Designing a nanobody against a putative bacterial quinol monooxygenase

The site on this putative quinol monooxygenase mixes nonpolar side chains with glutamines and exposed backbone, spread over helices, strands and loops. A binder must cover the greasy patches without burying polar groups that have no partner. Every structure and binding effect described here is predicted by computation, not measured.

Target: MSSDNQAITVLGQVRAKARHEADVRAGLQALIEPARLESGCISYEMFEDVEHTGSFYFVEEWESQSALHLHVKRLQPHMNKILPMLSQQLQISVIRPPE

Starting nanobody: QVQLQESGGGLVQAGGSLRLSCAASGYTISSLSIGWYRQAPGKEREFVAAIYSLDITFYADSVKGRFTISRDNAKNTVYLQMNSLKPEDTAVYYCAAQRTITVDYTYWGQGTQVTVSS

This is the structural model for those sequences.
């Protein structure tokens, strides 16, 4: 597959440790507007699970794999502050509409 | 069931290098999110590195620039290249996997000891 000329849809899943829900939420929320301003960002949306407080989802669209990789590089210092407050491993999946 | 087998641990002098391997069976590694964790005696297990689809990688601050996570899909194996090792890197290193999309199941390897002498 060509990696640089295809839009990429990403599902991120983040689950905060007990007692860290508010800190994780705030840290993740602070990422949204800067991400939306990055070159190649089509959309960047955050959600919280209605039945599991502190479980968050991101649905992102990027114009290319290159745009996504640049976002990930920029993201890492911010995520490194959040990662110790997570109860489960961060999940990142590439997804698409079913055929 | 995912089964994970770590290897490559050992005793090494400070400044040295080791490469850890995590061989997966039961699922292809393209269907897994795989990470490395470590635990020193008397300390909590801590995150080291993870690799995701499209070779997206994350590293703990304490190892950034010294450790590199990678994978070989043909061998169904994830690697952790550890350079410039320090005594504080001494720990049991565990690989962990979750099936993509589901977060209900974390599969752990048995662990491999890394000891860095000064």
């Amino acid at each position: 597959m060509s990696s640089d000329n295809q839009a990429i849809t990403v599902l991120g899943q983040v689950r905060a440790k007990a007692r860290h829900e508010a800190d994780v939420r705030a840290g993740l929320q602070a990422l949204i507007e800067p991400a939306r301003l990055e070159s190649g960002c089509i959309s960047y949306e955050m959600f919280e699970d209605v039945e599991h407080t502190g479980s968050f989802y991101f649905v992102e669209e990027w114009e290319s794999q290159s745009a996504l990789h640049l976002h990930v590089k920029r993201l890492q210092p911010h995520m490194n502050k959040i990662l110790p407050m997570l109860s489960q491993q961060l999940q990142i999946s590439v997804i698409r509409p079913p055929e | 069931q995912v089964q994970l087998q770590e290897s490559g641990g050992g005793l090494v002098q400070a400044g040295g290098s080791l490469r850890l391997s995590c061989a997966a069976s039961g699922y292809t590694i393209s269907s897994l999110s795989i990470g490395w964790y470590r635990q020193a005696p008397g300390k909590e297990r801590e995150f080291v590195a993870a690799i995701y689809s499209l070779d997206i990688t994350f590293y703990a601050d304490s190892v950034k620039g010294r450790f590199t996570i990678s994978r070989d899909n043909a061998k169904n194996t994830v690697y952790l290249q550890m350079n410039s090792l320090k005594p504080e890197d001494t720990a049991v290193y565990y690989c962990a996997a979750q099936r993509t999309i589901t977060v209900d199941y974390t599969y752990w390897g048995q662990g491999t000891q890394v000891t860095v002498s000064s």

Numbering is sequential along each chain, not by an antibody scheme. Each round mutates the parent, the best design so far. Residues are the nanobody's unless assigned to the target.

Round 1. Ser53Asp, Phe58Met and Val103Leu replace residues touching, respectively, target Val94, a patch including target Val72, Met79 and Leu90, and target Gln88 and Gln91. The set is favored by the calculation and becomes the parent. Asp53 hydrogen-bonds to the target's Val94 backbone, Met58 covers a smaller patch, and Leu103 reaches target Gln13. The added bond may help, but no mutation is isolated.

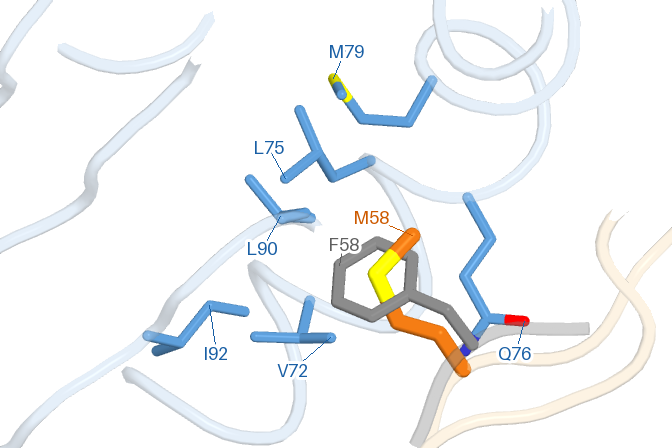
Phe58Met near target Val72, Met79 and Leu90, with the old side chain gray, the new one orange and target residues blue. Only one of the repeated predictions is pictured each time, with dashes for its possible hydrogen bonds; the text follows the consensus of the predictions, so the two can differ.

Round 2. Ser33Thr in CDR1 and Gln98Asn in CDR3 alter residues that both contact target Gln89 and Gln91. The result is a predicted gain, and both carry forward. The new residues concentrate on target Gln89, which also gains a hydrogen bond from the Ala96 backbone. A closer fit around this glutamine may outweigh bonds lost elsewhere.

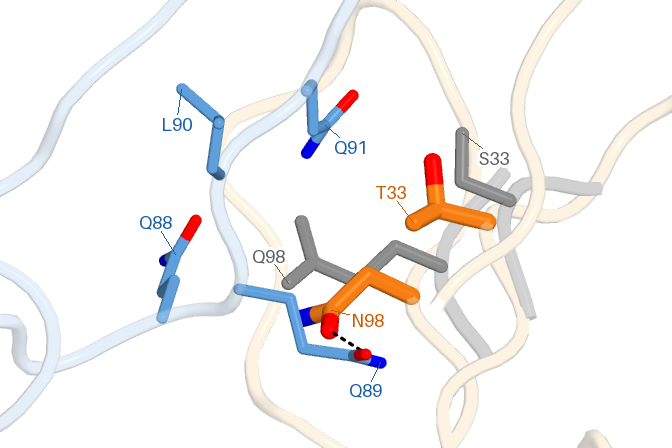
Gln98Asn and Ser33Thr with target Gln89 and Gln91.

Round 3. Thr33Ser and Asn98Gly change those neighbors of target Gln89, while Leu54Ala shortens a side chain lying against target Gln65 and Val94. The combination is predicted to be very damaging. Ser33 turns to target Gln91, Gly98 makes little contact, and Ala54 keeps only backbone bonds, suggesting that too much packing is removed.

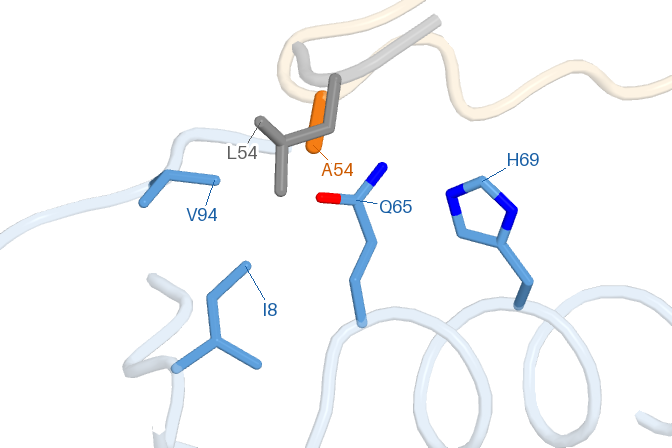
Leu54Ala with target Gln65, His69 and Val94.

Round 4. Thr33Lys, Asp55Tyr and Met58Tyr enlarge residues that sit against target Gln89, near target His69, and on target Gln76, Met79 and Leu90. A large predicted loss follows. No reliable binding arrangement emerges, so crowding is only a possible explanation.

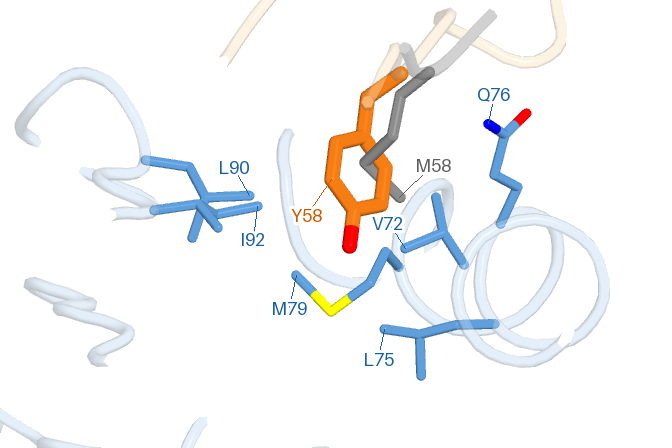
Met58Tyr among target Gln76, Met79 and Leu90.

Round 5. Tyr52Phe, Asp53Ser and Ile56Val trim CDR2 where it meets target Leu90 to Val94 and the helix bearing target Leu68, His69 and Val72. The calculation strongly disfavors them. The nanobody's placement becomes uncertain, perhaps because modest losses of polar and nonpolar contact add up.

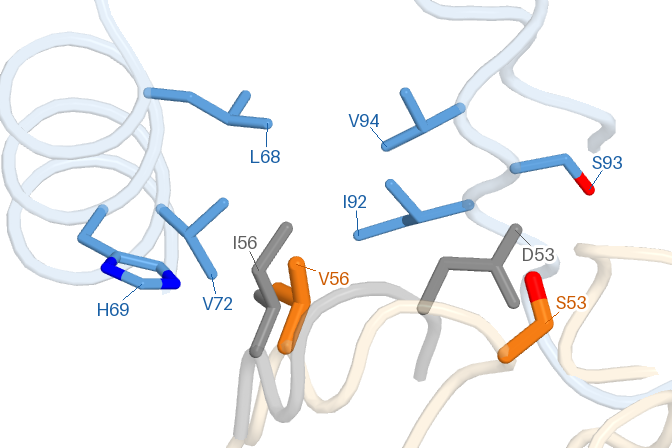
Ile56Val and Asp53Ser, laid onto the parent's pose, near target Val72 and Val94.

Round 6. Thr57Trp changes a residue whose backbone bonds to target Gln76, and Ala97Leu one that grazes target Gln89. The pair is predicted to be harmful. Neither larger side chain finds new packing, and the Asp104 backbone loses its bond to target Gln88, so the bulk may merely disturb the loops.

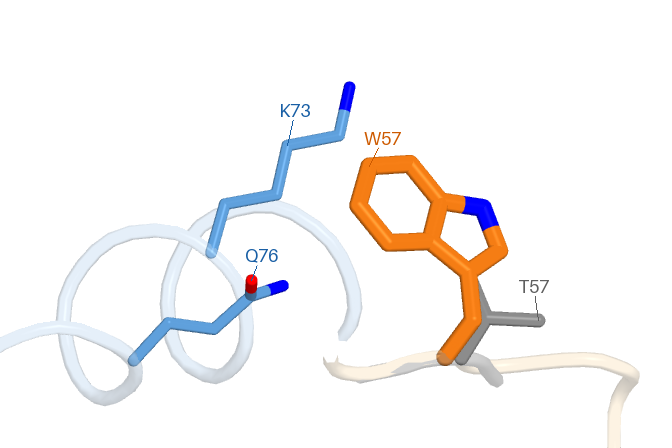
Thr57Trp with target Lys73 and Gln76.

Round 7. Asp53Asn removes the charge from the partner of target Val94, and Leu103Phe enlarges the residue now resting on target Arg15. This variant is disfavored by the calculation. Asn53 keeps the hydrogen bond but leaves target Ser93, while Phe103 spreads over target Gln13, Arg15 and Gln91. A ring may suit this polar surface poorly, or the lost charge may matter.

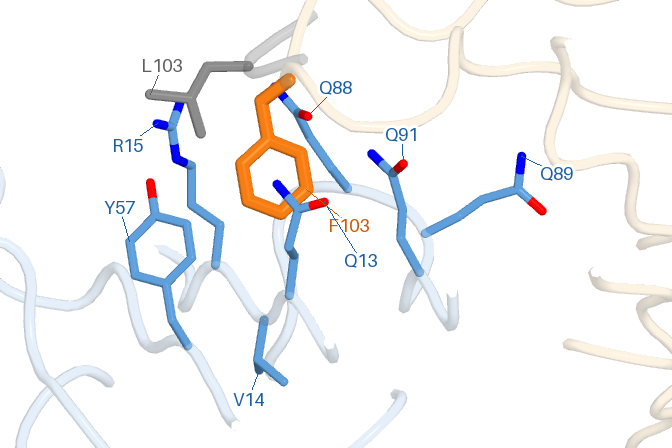
Leu103Phe near target Gln13, Arg15 and Gln91.

Round 8. Ile101Leu alters a residue bonded through its backbone to target Gln91, and Leu103His the neighbor of target Arg15. Both together bring a large predicted loss. The model yields no dependable complex, leaving the cause unresolved.

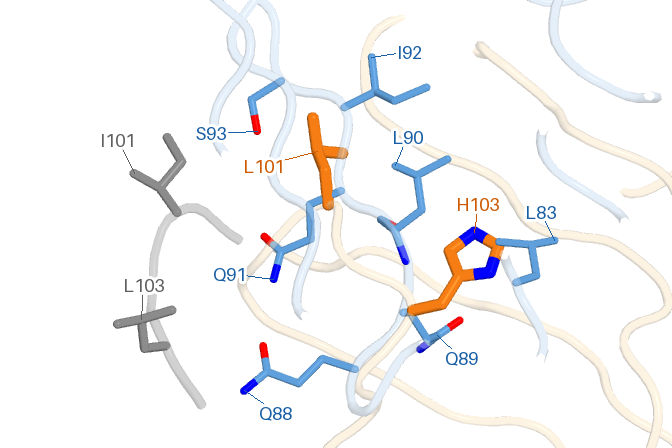
Ile101Leu and Leu103His, laid onto the parent's pose, near target Gln88 and Gln91.

Round 9. Thr33Asp puts a charge beside target Gln89, and Tyr52Ala removes the ring covering target Leu90, Gln91 and Ile92. They are predicted to be severely harmful. Docking becomes uncertain, plausibly because of a cavity or a poorly solvated carboxylate.

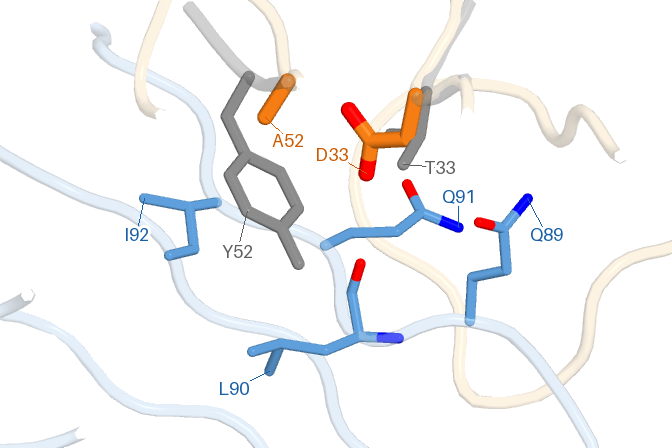
Tyr52Ala and Thr33Asp, laid onto the parent's pose, with target Gln89 to Ile92.

Round 10. Ile34Val and Ala97Pro change residues that only brush target Gln89. The calculation disfavors the pair heavily. Both the Gly35 backbone and Asn98 lose their hydrogen bonds to that glutamine, suggesting that residues with little contact can hold their neighbors in position.

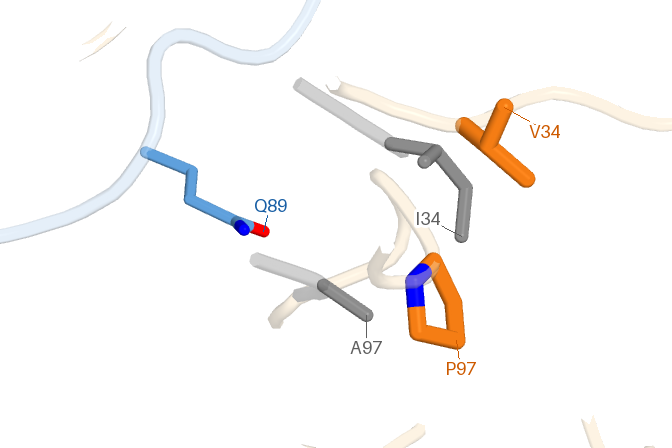
Ala97Pro and Ile34Val with target Gln89.

Round 11. Ile56His replaces a contact with target Leu68, His69 and Val72, while Ile34Phe and Tyr105Leu change residues at the fringes of target Gln89 and Gln88. The predicted loss is large. His56 keeps the same neighbors, and Asp104 even gains a salt bridge to target Arg15, so the contacts do not explain the result.

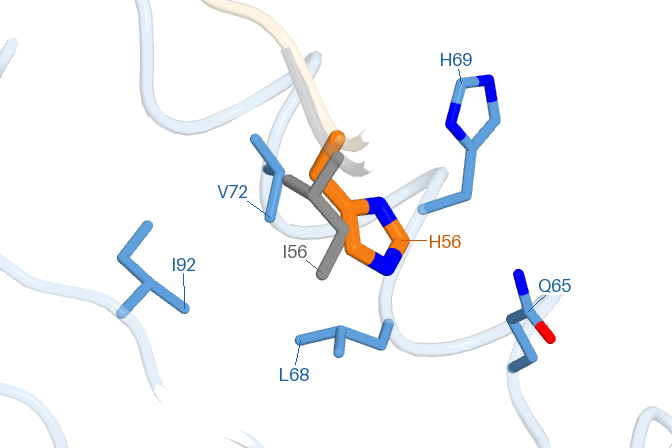
Ile56His against target Leu68, His69 and Val72.

Round 12. Tyr52Leu, Leu54Asp and Leu103His replace side chains resting on target Leu90 to Ile92, Gln65 and Val94, and Arg15, respectively. The set is predicted to be highly damaging. No trustworthy pose remains, and a charge beside the nonpolar target Val94 is one possible cause.

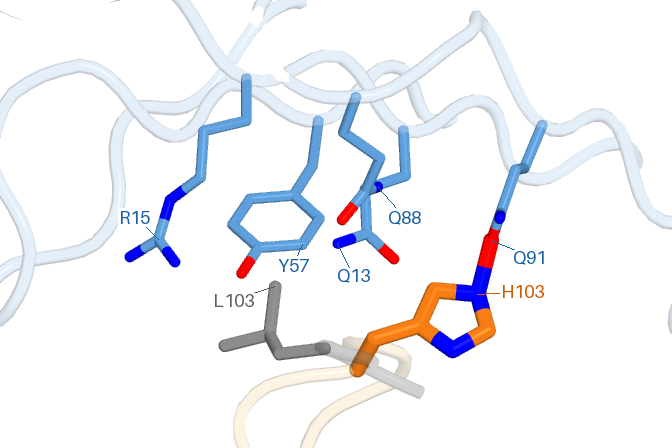
Leu103His near target Gln13, Arg15 and Gln88.

Round 13. Ile56His, Ile101Asn and Leu103Gln introduce polar groups at contacts with target Val72, Gln91 and Arg15. The outcome is a predicted loss. His56 slips off target Val72, Asn101 loses the backbone bond to target Gln91, and Leu54 loses its bond to target His69. Nonpolar side chains may seat these loops better.

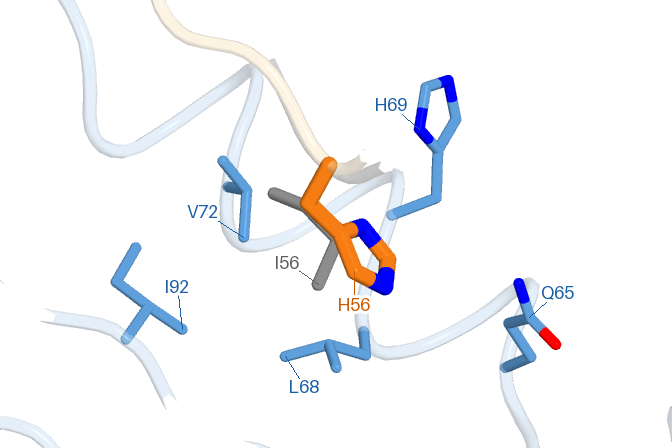
Ile56His with target Leu68, His69 and Val72.

Round 14. Tyr59Ser and Ile101Val shrink residues whose backbones bond to target Gln76 and Gln91, and Tyr105Phe alters one skimming target Gln88. They are strongly disfavored by the calculation. The complex is too uncertain to interpret, although side chains may support such backbone contacts indirectly.

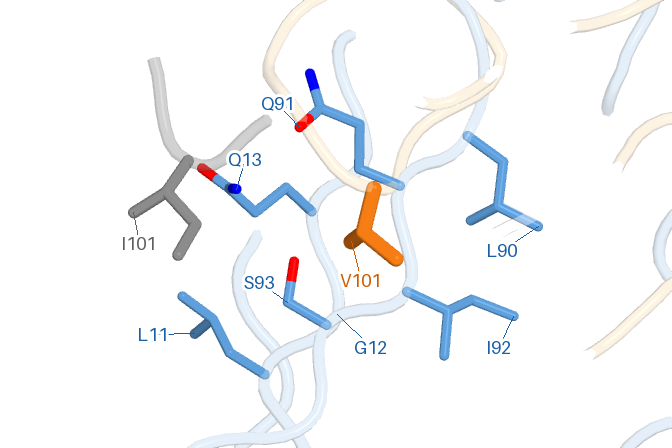
Ile101Val, laid onto the parent's pose, near target Leu11, Gln91 and Ser93.

Round 15. Tyr52Trp enlarges the ring on target Leu90 to Ile92, and Asn98Asp charges a hydrogen-bond partner of target Gln89. The pair is predicted to be very harmful. No convincing pose is found. Tryptophan may not fit, and aspartate lacks the hydrogen-bond donor of asparagine.

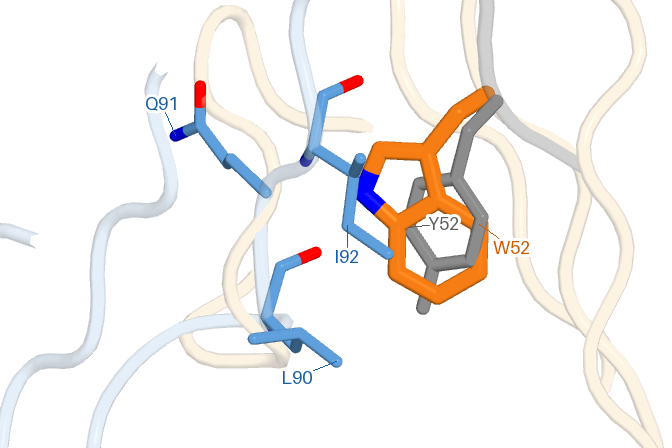
Tyr52Trp, laid onto the parent's pose, with target Leu90, Gln91 and Ile92.

Round 16. Tyr52Asn and Asp53Gly reduce adjacent side chains that together span target Leu90 to Val94. A large predicted loss results. The nanobody has no well-defined placement, possibly because this stretch of the target is left uncovered.

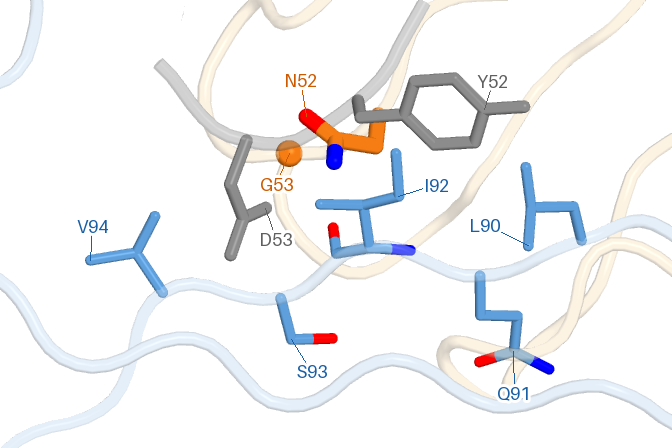
Tyr52Asn and Asp53Gly, laid onto the parent's pose, along target Leu90 to Val94.

Round 17. Ile101Phe changes the residue whose backbone bonds to target Gln91, and Tyr105Arg the one skimming target Gln88. The pair is predicted to be advantageous and becomes the parent. Phe101 keeps its bond and reaches target Leu11, Ser93 and Ile95, whereas Arg105 makes no lasting contact. The ring's new, largely nonpolar packing is the likelier cause, though it is not tested alone.

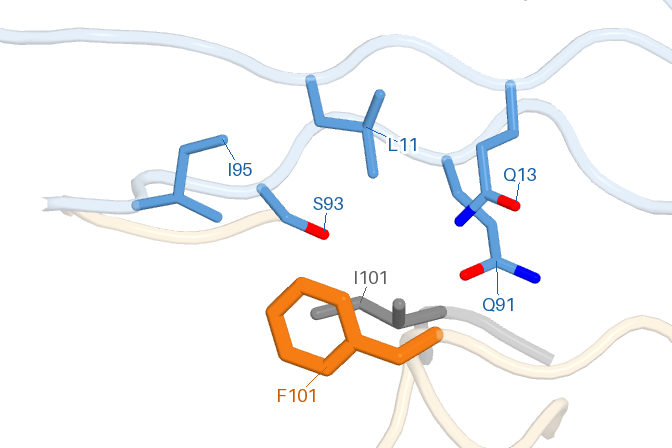
Ile101Phe with target Leu11, Ser93 and Ile95.

Round 18. Thr100Asn alters a marginal contact with target Gln91 and Ser93, and Asp104Gln a residue bonded through its backbone to target Gln88. The mutations are predicted to be tolerated, with essentially no change, and the parent stays. Gln104 keeps the bond, which presumably depends little on this side chain.

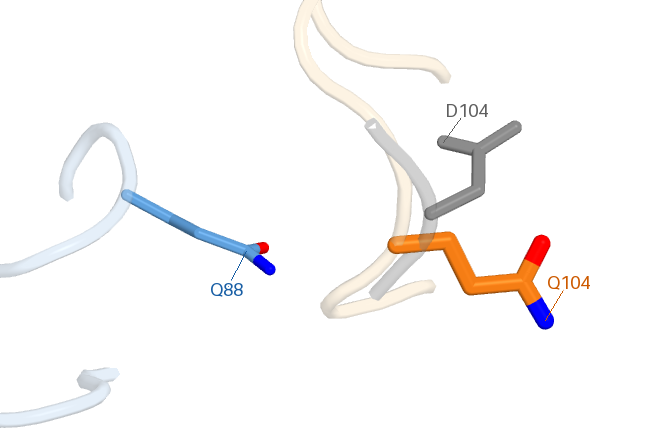
Asp104Gln with target Gln88.

The best design comes from round 17 and carries Ser33Thr, Ser53Asp, Phe58Met, Gln98Asn, Ile101Phe, Val103Leu and Tyr105Arg. Its modelled interface is confident, and the calculation favors it greatly over the start.

Final nanobody: QVQLQESGGGLVQAGGSLRLSCAASGYTISSLTIGWYRQAPGKEREFVAAIYDLDITMYADSVKGRFTISRDNAKNTVYLQMNSLKPEDTAVYYCAANRTFTLDRTYWGQGTQVTVSS

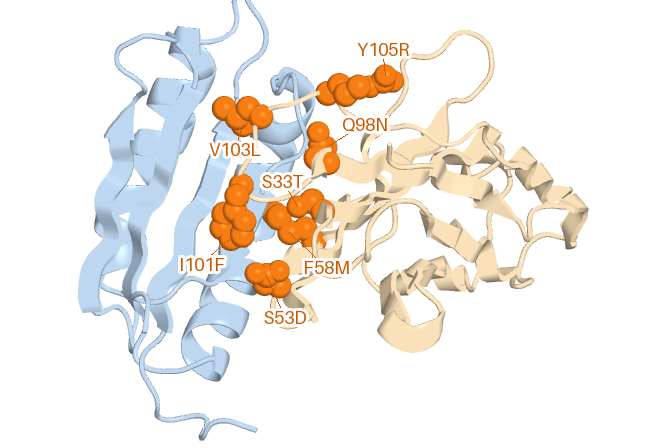
The final complex, with the target pale blue, the nanobody pale orange and side chains that differ from the start as orange spheres.

The predictions favor surrounding target Gln89 with neutral hydrogen-bond partners: Thr33, Tyr37, Asn98 and the backbones of Gly35 and Ala96. In CDR2 they favor tyrosine at 52 over target Leu90 to Ile92, aspartate at 53 beside the target's Val94 backbone, and nonpolar Leu54, Ile56 and Met58 against the helices. In CDR3 they favor an aromatic ring at 101 reaching target Leu11 and Ile95, and leucine at 103 against target Arg15, while positions 100 and 104 accept the polar substitutes tried.

The calculation disfavors variants that replace Tyr52, put charge at 33 or 98, make 54, 56 or 103 polar, or alter the supporting residues 34 and 97. Because the mutations come in groups, these preferences are inferences about individual positions.